Side-chain substitutions in a minibinder against an ASCH domain-containing protein

The starting design is an 84-residue minibinder that sits against a bacterial ASCH domain-containing protein mainly through its strands. All structures and outcomes here come from computation, not from measurement.

Target sequence: MKHLAIFVGDAIEKILKGEKTIEGRFNIDKILPYNKIQKGDEVLLKQSGRDIIGVIEVENVLFYENLDGEAIGKLRKEYGKELAVGDDFWRQKAKARYASLIFLKCPKRFLAPLKSQKHDRRTWVLLEK

Starting binder sequence: SFLEDMRRILEEHAAPHIREALEEGEEISLEEALAKVLDEEGIPFDLEVEQDENGNYVVDVEAEDPDGRQRELTVTVPASEVFQ

Predicted complex (target, then binder):
């Protein structure tokens, strides 16, 4: 499957440099990519408010449910380096109940940015159905 | 609320950023100039800027609120605020 996802800050640059090897999506509700993304999928990397600048392959996924503050703290401790996010991320996601940890490989920067379609403005979109 | 905060941010900062982008010419789209306004919020979003029949700037935003819900907002920036 192919996905289109919006990233904030310098996350995409960290992915392309190999510094960020896990993408974490933490939510209060069950929304994409939870329970949908799988090994072998591709994720198009869209900068927030801007164009698609690259693609990454999914190496593996871990899904978590019924998260609380203790469980989130354990995820931060265990995967924080690979997630490569700042303190503000953890504050914003403190109430999350679901998480998807997406292990990334083979980052590829496009020669020229690609534009997304108007209906693909959501923060995570499943493409090619 | 989230949408009220987003509206306030855009209403306060959009016109100066549009004006600056127009003064710098064609090197940065209006969408990119306005994306800079929201970058500091640390939330995923996308936006589109168009002009209406009166020349006002219509800014459509889709964003993820703190609860992970998709939210949509439209802000109209009067041309008179851009060119003051």
């Amino acid at each position: 499957m192919k996905h289109l996802a919006i990233f904030v800050g310098d996350a995409i640059e960290k992915i392309l440099k190999g510094e960020k090897t896990i993408e974490g999506r933490f939510n209060i509700d069950k929304i994409l990519p939870y329970n949908k993304i799988q090994k072998g999928d591709e994720v198009l990397l869209k900068q927030s408010g801007r164009d698609i600048i690259g693609v990454i392959e999914v190496e593996n996924v871990l899904f978590y449910e019924n998260l609380d503050g203790e469980a989130i703290g354990k995820l931060r401790k265990e995967y924080g380096k690979e997630l490569a996010v700042g303190d503000d991320f953890w504050r914003q996601k403190a109430k999350a109940r679901y998480a998807s940890l997406i292990f990334l490989k083979c980052p590829k920067r496009f020669l020229a940015p690609l534009k997304s379609q108007k209906h693909d403005r959501r923060t995570w979109v499943l493409l090619e159905k | 609320s989230f949408l009220e905060d987003m509206r306030r941010i855009l209403e306060e900062h959009a016109a100066p950023h549009i004006r600056e982008a127009l003064e710098e010419g064609e090197e940065i789209s209006l969408e990119e100039a306005l994306a800079k306004v929201l970058d500091e919020e640390g939330i995923p979003f996308d936006l589109e800027v168009e002009q209406d029949e009166n020349g006002n700037y219509v800014v459509d935003v889709e964003a993820e609120d703190p609860d992970g819900r998709q939210r949509e907002l439209t802000v109209t920036v009067p041309a008179s605020e851009v060119f003051q």

The binder's first strand forms backbone hydrogen bonds with target Ser48 and Gly49 and salt bridges with target Lys46, Lys118 and Arg121. Its second and third strands meet target Thr123, and its second helix reaches target Gly49 and Arg50.

The first variant has methionine in place of binder Glu41, a second-helix residue that grazes target Gln92. It scores above the start and becomes the running best. Methionine makes the same marginal contact, and binder Gln70 stops resting on target Arg122, so the contacts do not explain the gain.

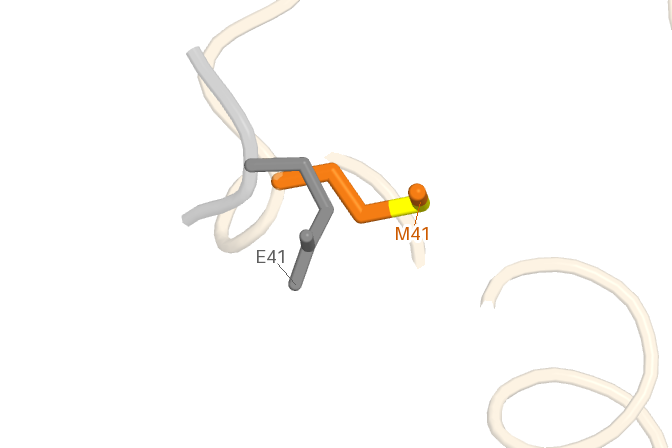
Methionine in place of binder Glu41, with the old side chain gray and the new one orange; target residues, blue in close-ups, are too distant to appear. Throughout, dashed lines are the polar contacts of just the one model drawn; the discussion ignores those that don't recur across predictions.

Glycine in place of Ala14 alters a position in the binder's first helix that has no lasting target contact. The calculation disfavors it. Glycine makes no contact either, while binder Asp46 loses its packing against target Lys46. The flexibility of glycine may weaken the helix.

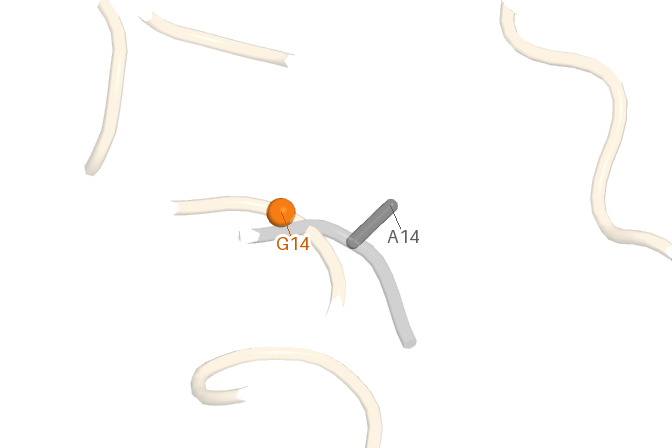
Glycine in place of binder Ala14, with no target residue nearby.

The next variant has proline in place of binder Glu40, a second-helix residue that does not engage the target. The predicted effect is positive, and Pro40 is carried forward. Proline adds no contact, so any benefit may come from a more restricted backbone or the removal of a charge.

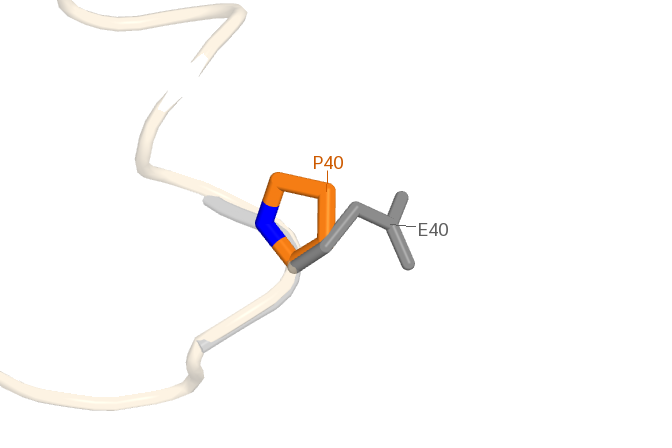
Proline in place of binder Glu40, with no target residue in range.

Arginine in place of Ile9, in the binder's first helix, comes together with glutamate in place of Met41. Neither old residue consistently touches the target in the running best. The pair scores far below that design and yields no reliable pose. Since earlier designs dock with Glu41, arginine disturbing the binder's fold is a plausible cause, but it is not tested alone.

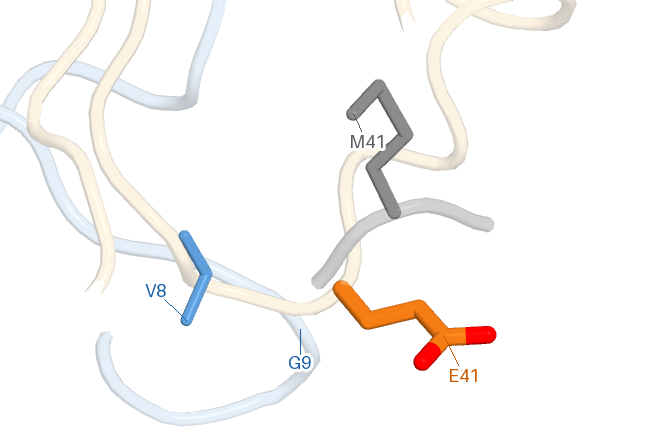
Glutamate in place of binder Met41, overlaid on the earlier pose near target Val8 and Gly9.

Another variant combines phenylalanine in place of binder Pro44 with histidine in place of Asp67. On the first strand, Pro44 lies against target Ile6, Val8 and Thr123; in a loop, Asp67 touches target Ile28 and shares a backbone hydrogen bond with it. The calculation favors the pair, and both are kept. Phe44 meets target Arg25, Phe89 and Thr123, while His67 rests on target Ile28 and Asp29 and hydrogen-bonds to the latter. Binder Ile43 gains contact with target Gln92, and contacts around target Gly49 and Arg50 rearrange. Aromatic packing and a better partner for Asp29 could each contribute, but their shares cannot be separated.

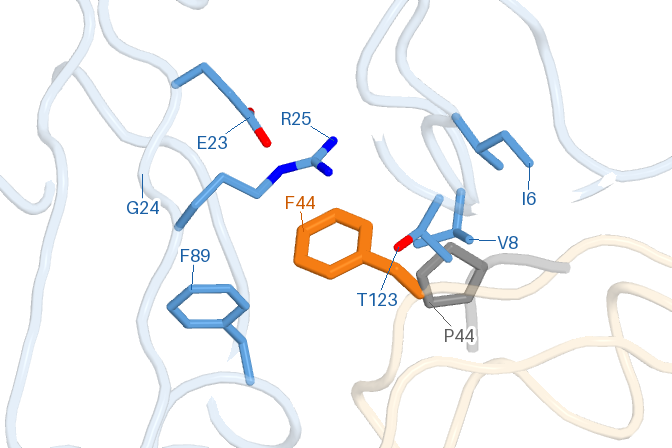
Phenylalanine in place of binder Pro44, among target Ile6, Val8, Arg25, Phe89 and Thr123.

Asparagine in place of Gln70 shortens a residue on the binder's third strand that leans on target Arg122 and hydrogen-bonds to both the backbone and side chain of target Thr123. The predicted effect is about neutral, and Gln70 stays. Asparagine retains the Arg122 contact without either hydrogen bond, suggesting that those bonds add little.

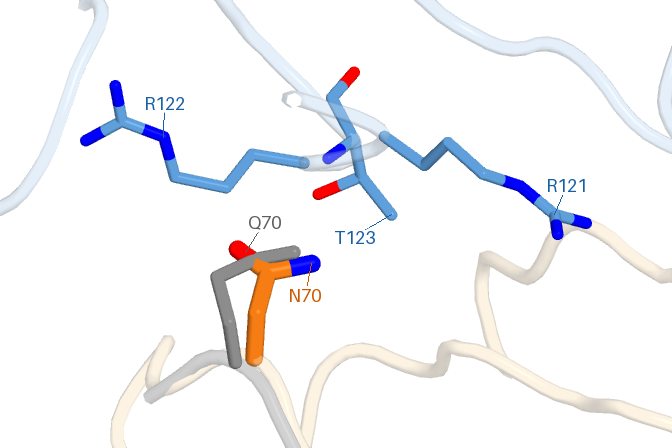
Asparagine in place of binder Gln70, beside target Arg121, Arg122 and Thr123.

On the binder's second strand, leucine goes in place of Asp65, which only brushes target Asn27. This variant is strongly disfavored by the calculation. Leucine finds no stable partner, and the adjacent loop shifts its bonding: the backbone hydrogen bond to target Ile28 passes from Pro66 to His67, which loses its bond to target Asp29. Binder Phe44 also leaves target Phe89. Aspartate may therefore help hold the loop in shape.

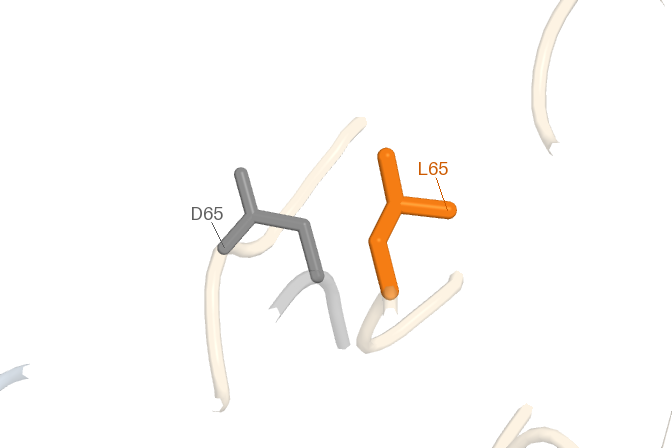
Leucine in place of binder Asp65, with no target residue close enough to draw.

Asparagine in place of binder Glu64 changes a second-strand residue that forms a salt bridge with target Lys93, hydrogen-bonds to target Asn27 and Thr123, and lies against the latter. It scores below the running best. Of these partners, asparagine keeps only Thr123, probably because the shorter, neutral side chain lacks the reach and charge to hold all three.

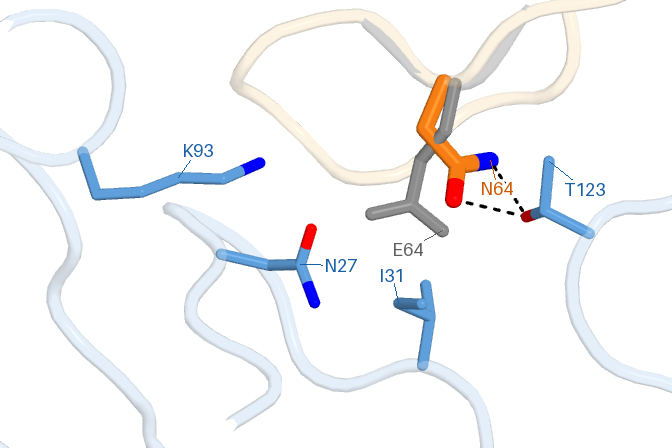
Asparagine in place of binder Glu64, with target Asn27, Ile31, Lys93 and Thr123.

The following variant has tyrosine in place of binder Leu47, a first-strand residue in faint contact with target Ser48 and Gly49. The predicted effect is strongly negative. Tyrosine packs more fully against both, while binder Glu62 loses contact with target Arg122. These changes hardly explain so large a drop; the bulky ring may fit poorly within the binder.

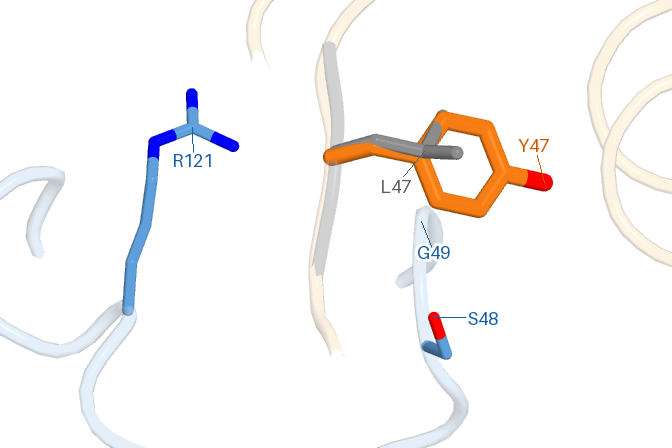
Tyrosine in place of binder Leu47, near target Ser48, Gly49 and Arg121.

Glycine is next tried in place of binder Asp46. This first-strand aspartate contacts target Ile6 and Arg121, forms a salt bridge with target Lys46 and hydrogen-bonds to the backbone of target Gly49. The variant scores far below the running best and cannot be placed on the target with confidence. Removing the carboxylate probably takes away an anchor, and glycine may also loosen the strand.

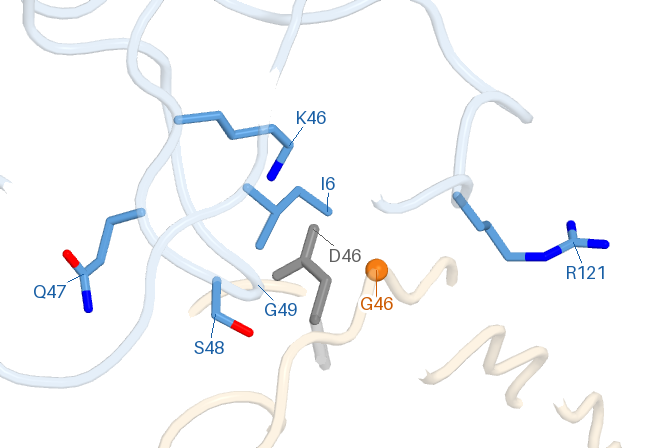
Glycine in place of binder Asp46, with target Ile6, Lys46, Gly49 and Arg121.

Isoleucine in place of the same Asp46 exchanges the partner of target Lys46 and Gly49 for a branched hydrocarbon. The calculation strongly disfavors it. The pose shifts, isoleucine has no persistent contact, and binder Glu31, Glu32 and Ile43 lose their interactions with target Gly49, Arg50 and Gln92, respectively. Because isoleucine generally suits strands, the missing carboxylate is the likelier common cause at this position.

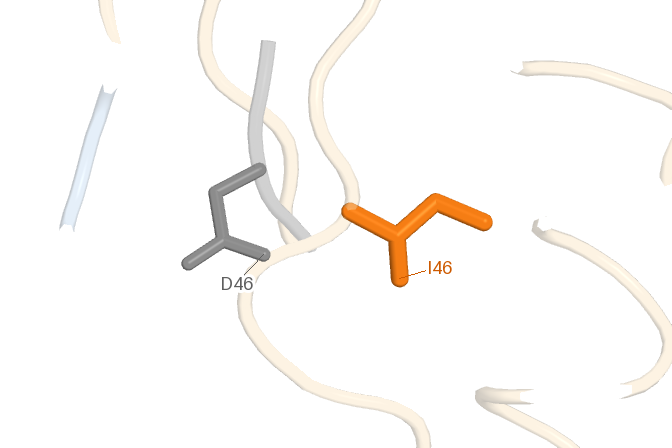
Isoleucine in place of binder Asp46, with the old binder overlaid on the new pose and no target residue nearby.

Proline in place of Glu62 and lysine in place of Glu64 arrive together on the binder's second strand. Glu62 rests against target Arg121 and Arg122, and Glu64 links target Asn27, Lys93 and Thr123. The predicted effect is large and negative, with no dependable pose. Proline could interrupt the strand's hydrogen bonding and lysine could repel Lys93, though neither effect is isolated.

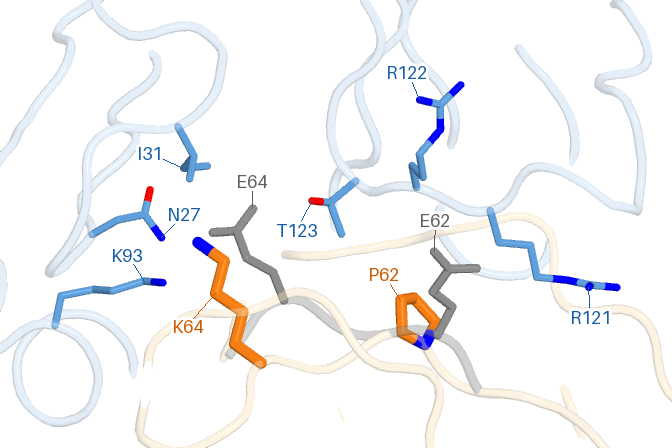
Proline and lysine in place of binder Glu62 and Glu64, overlaid on the earlier pose near target Asn27, Lys93, Arg121 and Arg122.

A further pair puts isoleucine in place of binder Glu64, the partner of target Asn27, Lys93 and Thr123, and tyrosine in place of Asp65, which skims Asn27. It scores far below the running best. No trustworthy placement emerges, which may reflect loss of the Glu64 polar network, a change in the neighboring loop, or both.

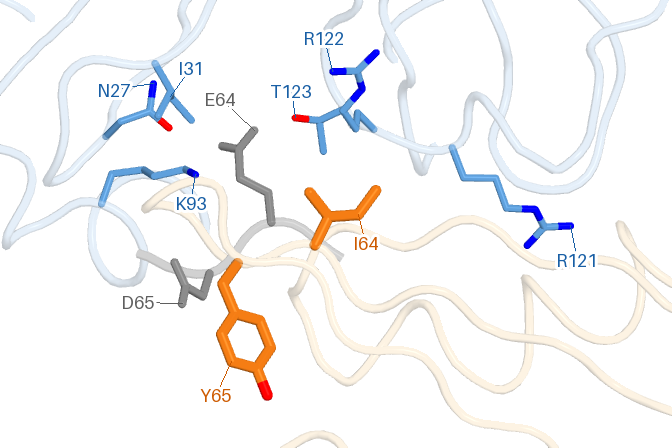
Isoleucine and tyrosine in place of binder Glu64 and Asp65, with target Asn27, Ile31, Lys93 and Thr123.

Glutamate in place of binder Phe44 replaces the ring that lies against target Arg25, Phe89 and Thr123. This substitution is heavily disfavored. Glutamate keeps the Arg25 and Thr123 contacts and gains a salt bridge with target Lys93, but it loses Phe89 and approaches the like charge of target Glu23. The new ion pair apparently cannot offset that repulsion and the missing aromatic packing.

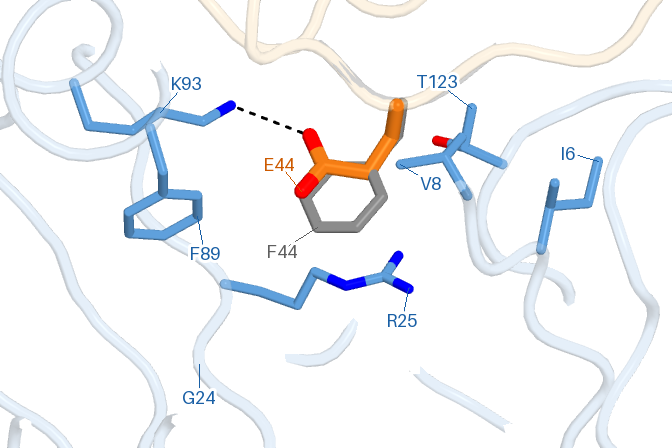
Glutamate in place of binder Phe44, among target Arg25, Phe89, Lys93 and Thr123.

Leucine in place of binder Glu64 puts a nonpolar group where the carboxylate bonds to target Asn27, Lys93 and Thr123. Its predicted effect is strongly negative. Leucine touches target Ile31 and Thr123 but makes none of the polar bonds, and binder Glu48 loses its salt bridge with target Lys118. Together with the milder loss for asparagine, this suggests that polar bonding matters more here than packing.

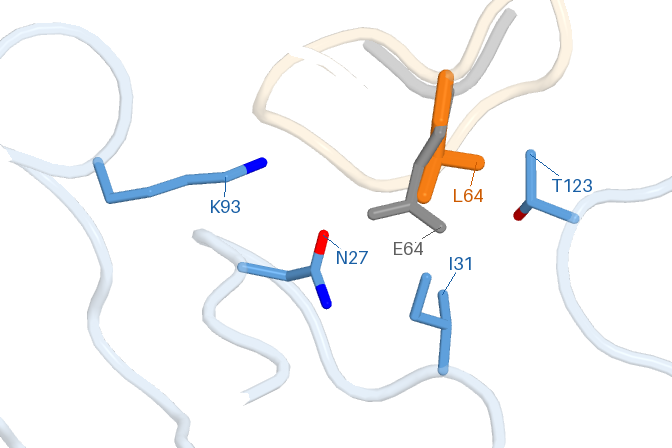
Leucine in place of binder Glu64, beside target Asn27, Ile31, Lys93 and Thr123.

In the binder loop, glutamate goes in place of His67, which contacts target Ile28 and hydrogen-bonds to target Asp29. The variant scores far below the running best. Glutamate still touches Ile28 but brings a negative charge close to Asp29, which now pairs with binder Arg69. Trading a hydrogen bond for repulsion is the likely cost, consistent with the earlier gain when aspartate left this position as part of a pair.

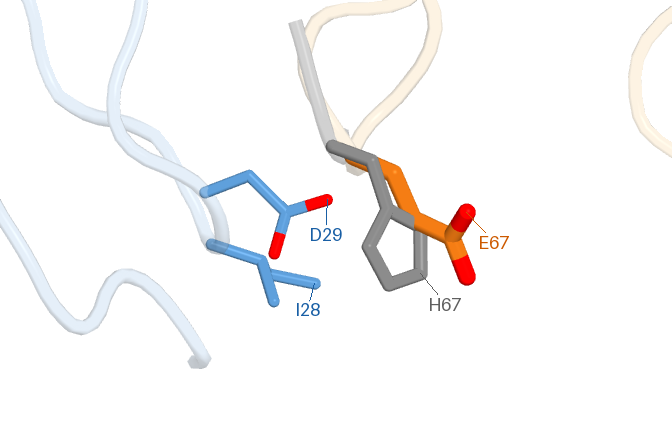
Glutamate in place of binder His67, next to target Ile28 and Asp29.

Aspartate in place of binder Glu32 is combined with glutamate in place of Phe44. From the second helix, Glu32 packs and forms a salt bridge with target Arg50, while Phe44 contacts target Arg25, Phe89 and Thr123. The calculation strongly disfavors the combination. Asp32 keeps the salt bridge without the packing, and Glu44 again pairs with target Lys93 but sits near target Glu23 and lacks the Phe89 contact. Glu44 alone produces a large drop, so the effect of Asp32 remains unclear.

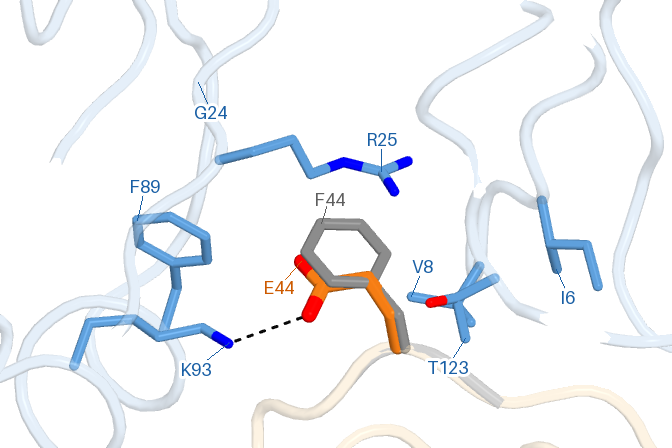
Glutamate in place of binder Phe44 in the paired variant, with target Arg25, Phe89, Lys93 and Thr123.

Tyrosine in place of binder Phe45 adds a hydroxyl to a first-strand residue that rests on target Val8 and Ser48 and hydrogen-bonds to Ser48 through its backbone. It scores above the running best and is kept. Tyrosine makes the same contacts, and binder Glu48 loses its salt bridge with target Lys118, so the contacts leave the improvement unexplained.

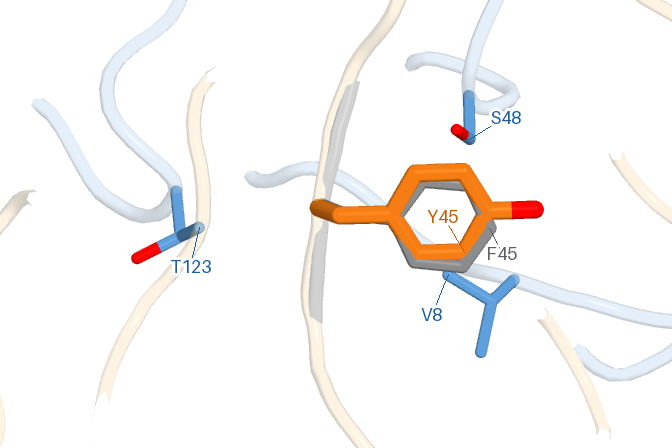
Tyrosine in place of binder Phe45, near target Val8, Ser48 and Thr123.

The best design overall carries Pro40, Met41, Phe44, Tyr45 and His67. It scores far above the start, and its interface is predicted with confidence.

Final binder sequence: SFLEDMRRILEEHAAPHIREALEEGEEISLEEALAKVLDPMGIFYDLEVEQDENGNYVVDVEAEDPHGRQRELTVTVPASEVFQ

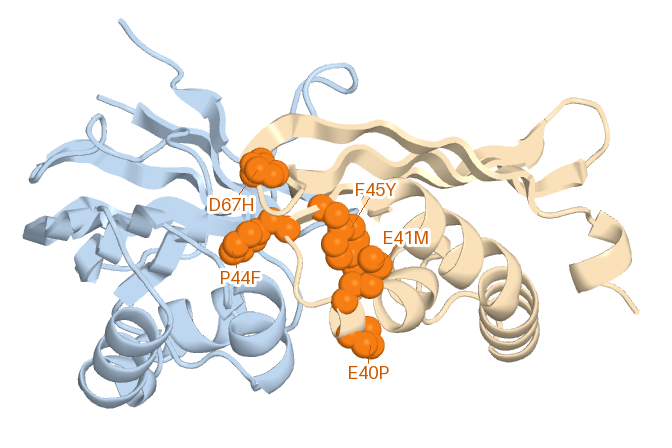
The final complex, with the target pale blue, the binder pale orange and side chains that differ from the start as orange spheres.

For this target, the predictions favor a strand surface that combines acidic anchors with aromatic packing. Binder position 46 is best served by aspartate, directed at target Lys46 and the Gly49 backbone, and position 64 by glutamate, long enough to link target Asn27, Lys93 and Thr123. The preferred rings are phenylalanine at 44, against target Arg25 and Phe89, tyrosine at 45, against target Val8 and Ser48, and histidine at 67, as a hydrogen-bond partner for target Asp29. Binder Glu32 and Glu48 add salt bridges to target Arg50 and Arg121, while position 70 accepts either glutamine or asparagine.

The predictions argue against removing the carboxylates at binder positions 46 and 64, or placing glutamate at 44 or 67, near the target's own acidic residues. They also favor keeping binder Ala14, Pro40, Met41, Leu47 and Asp65, which touch the target little or not at all and may act through the binder's shape.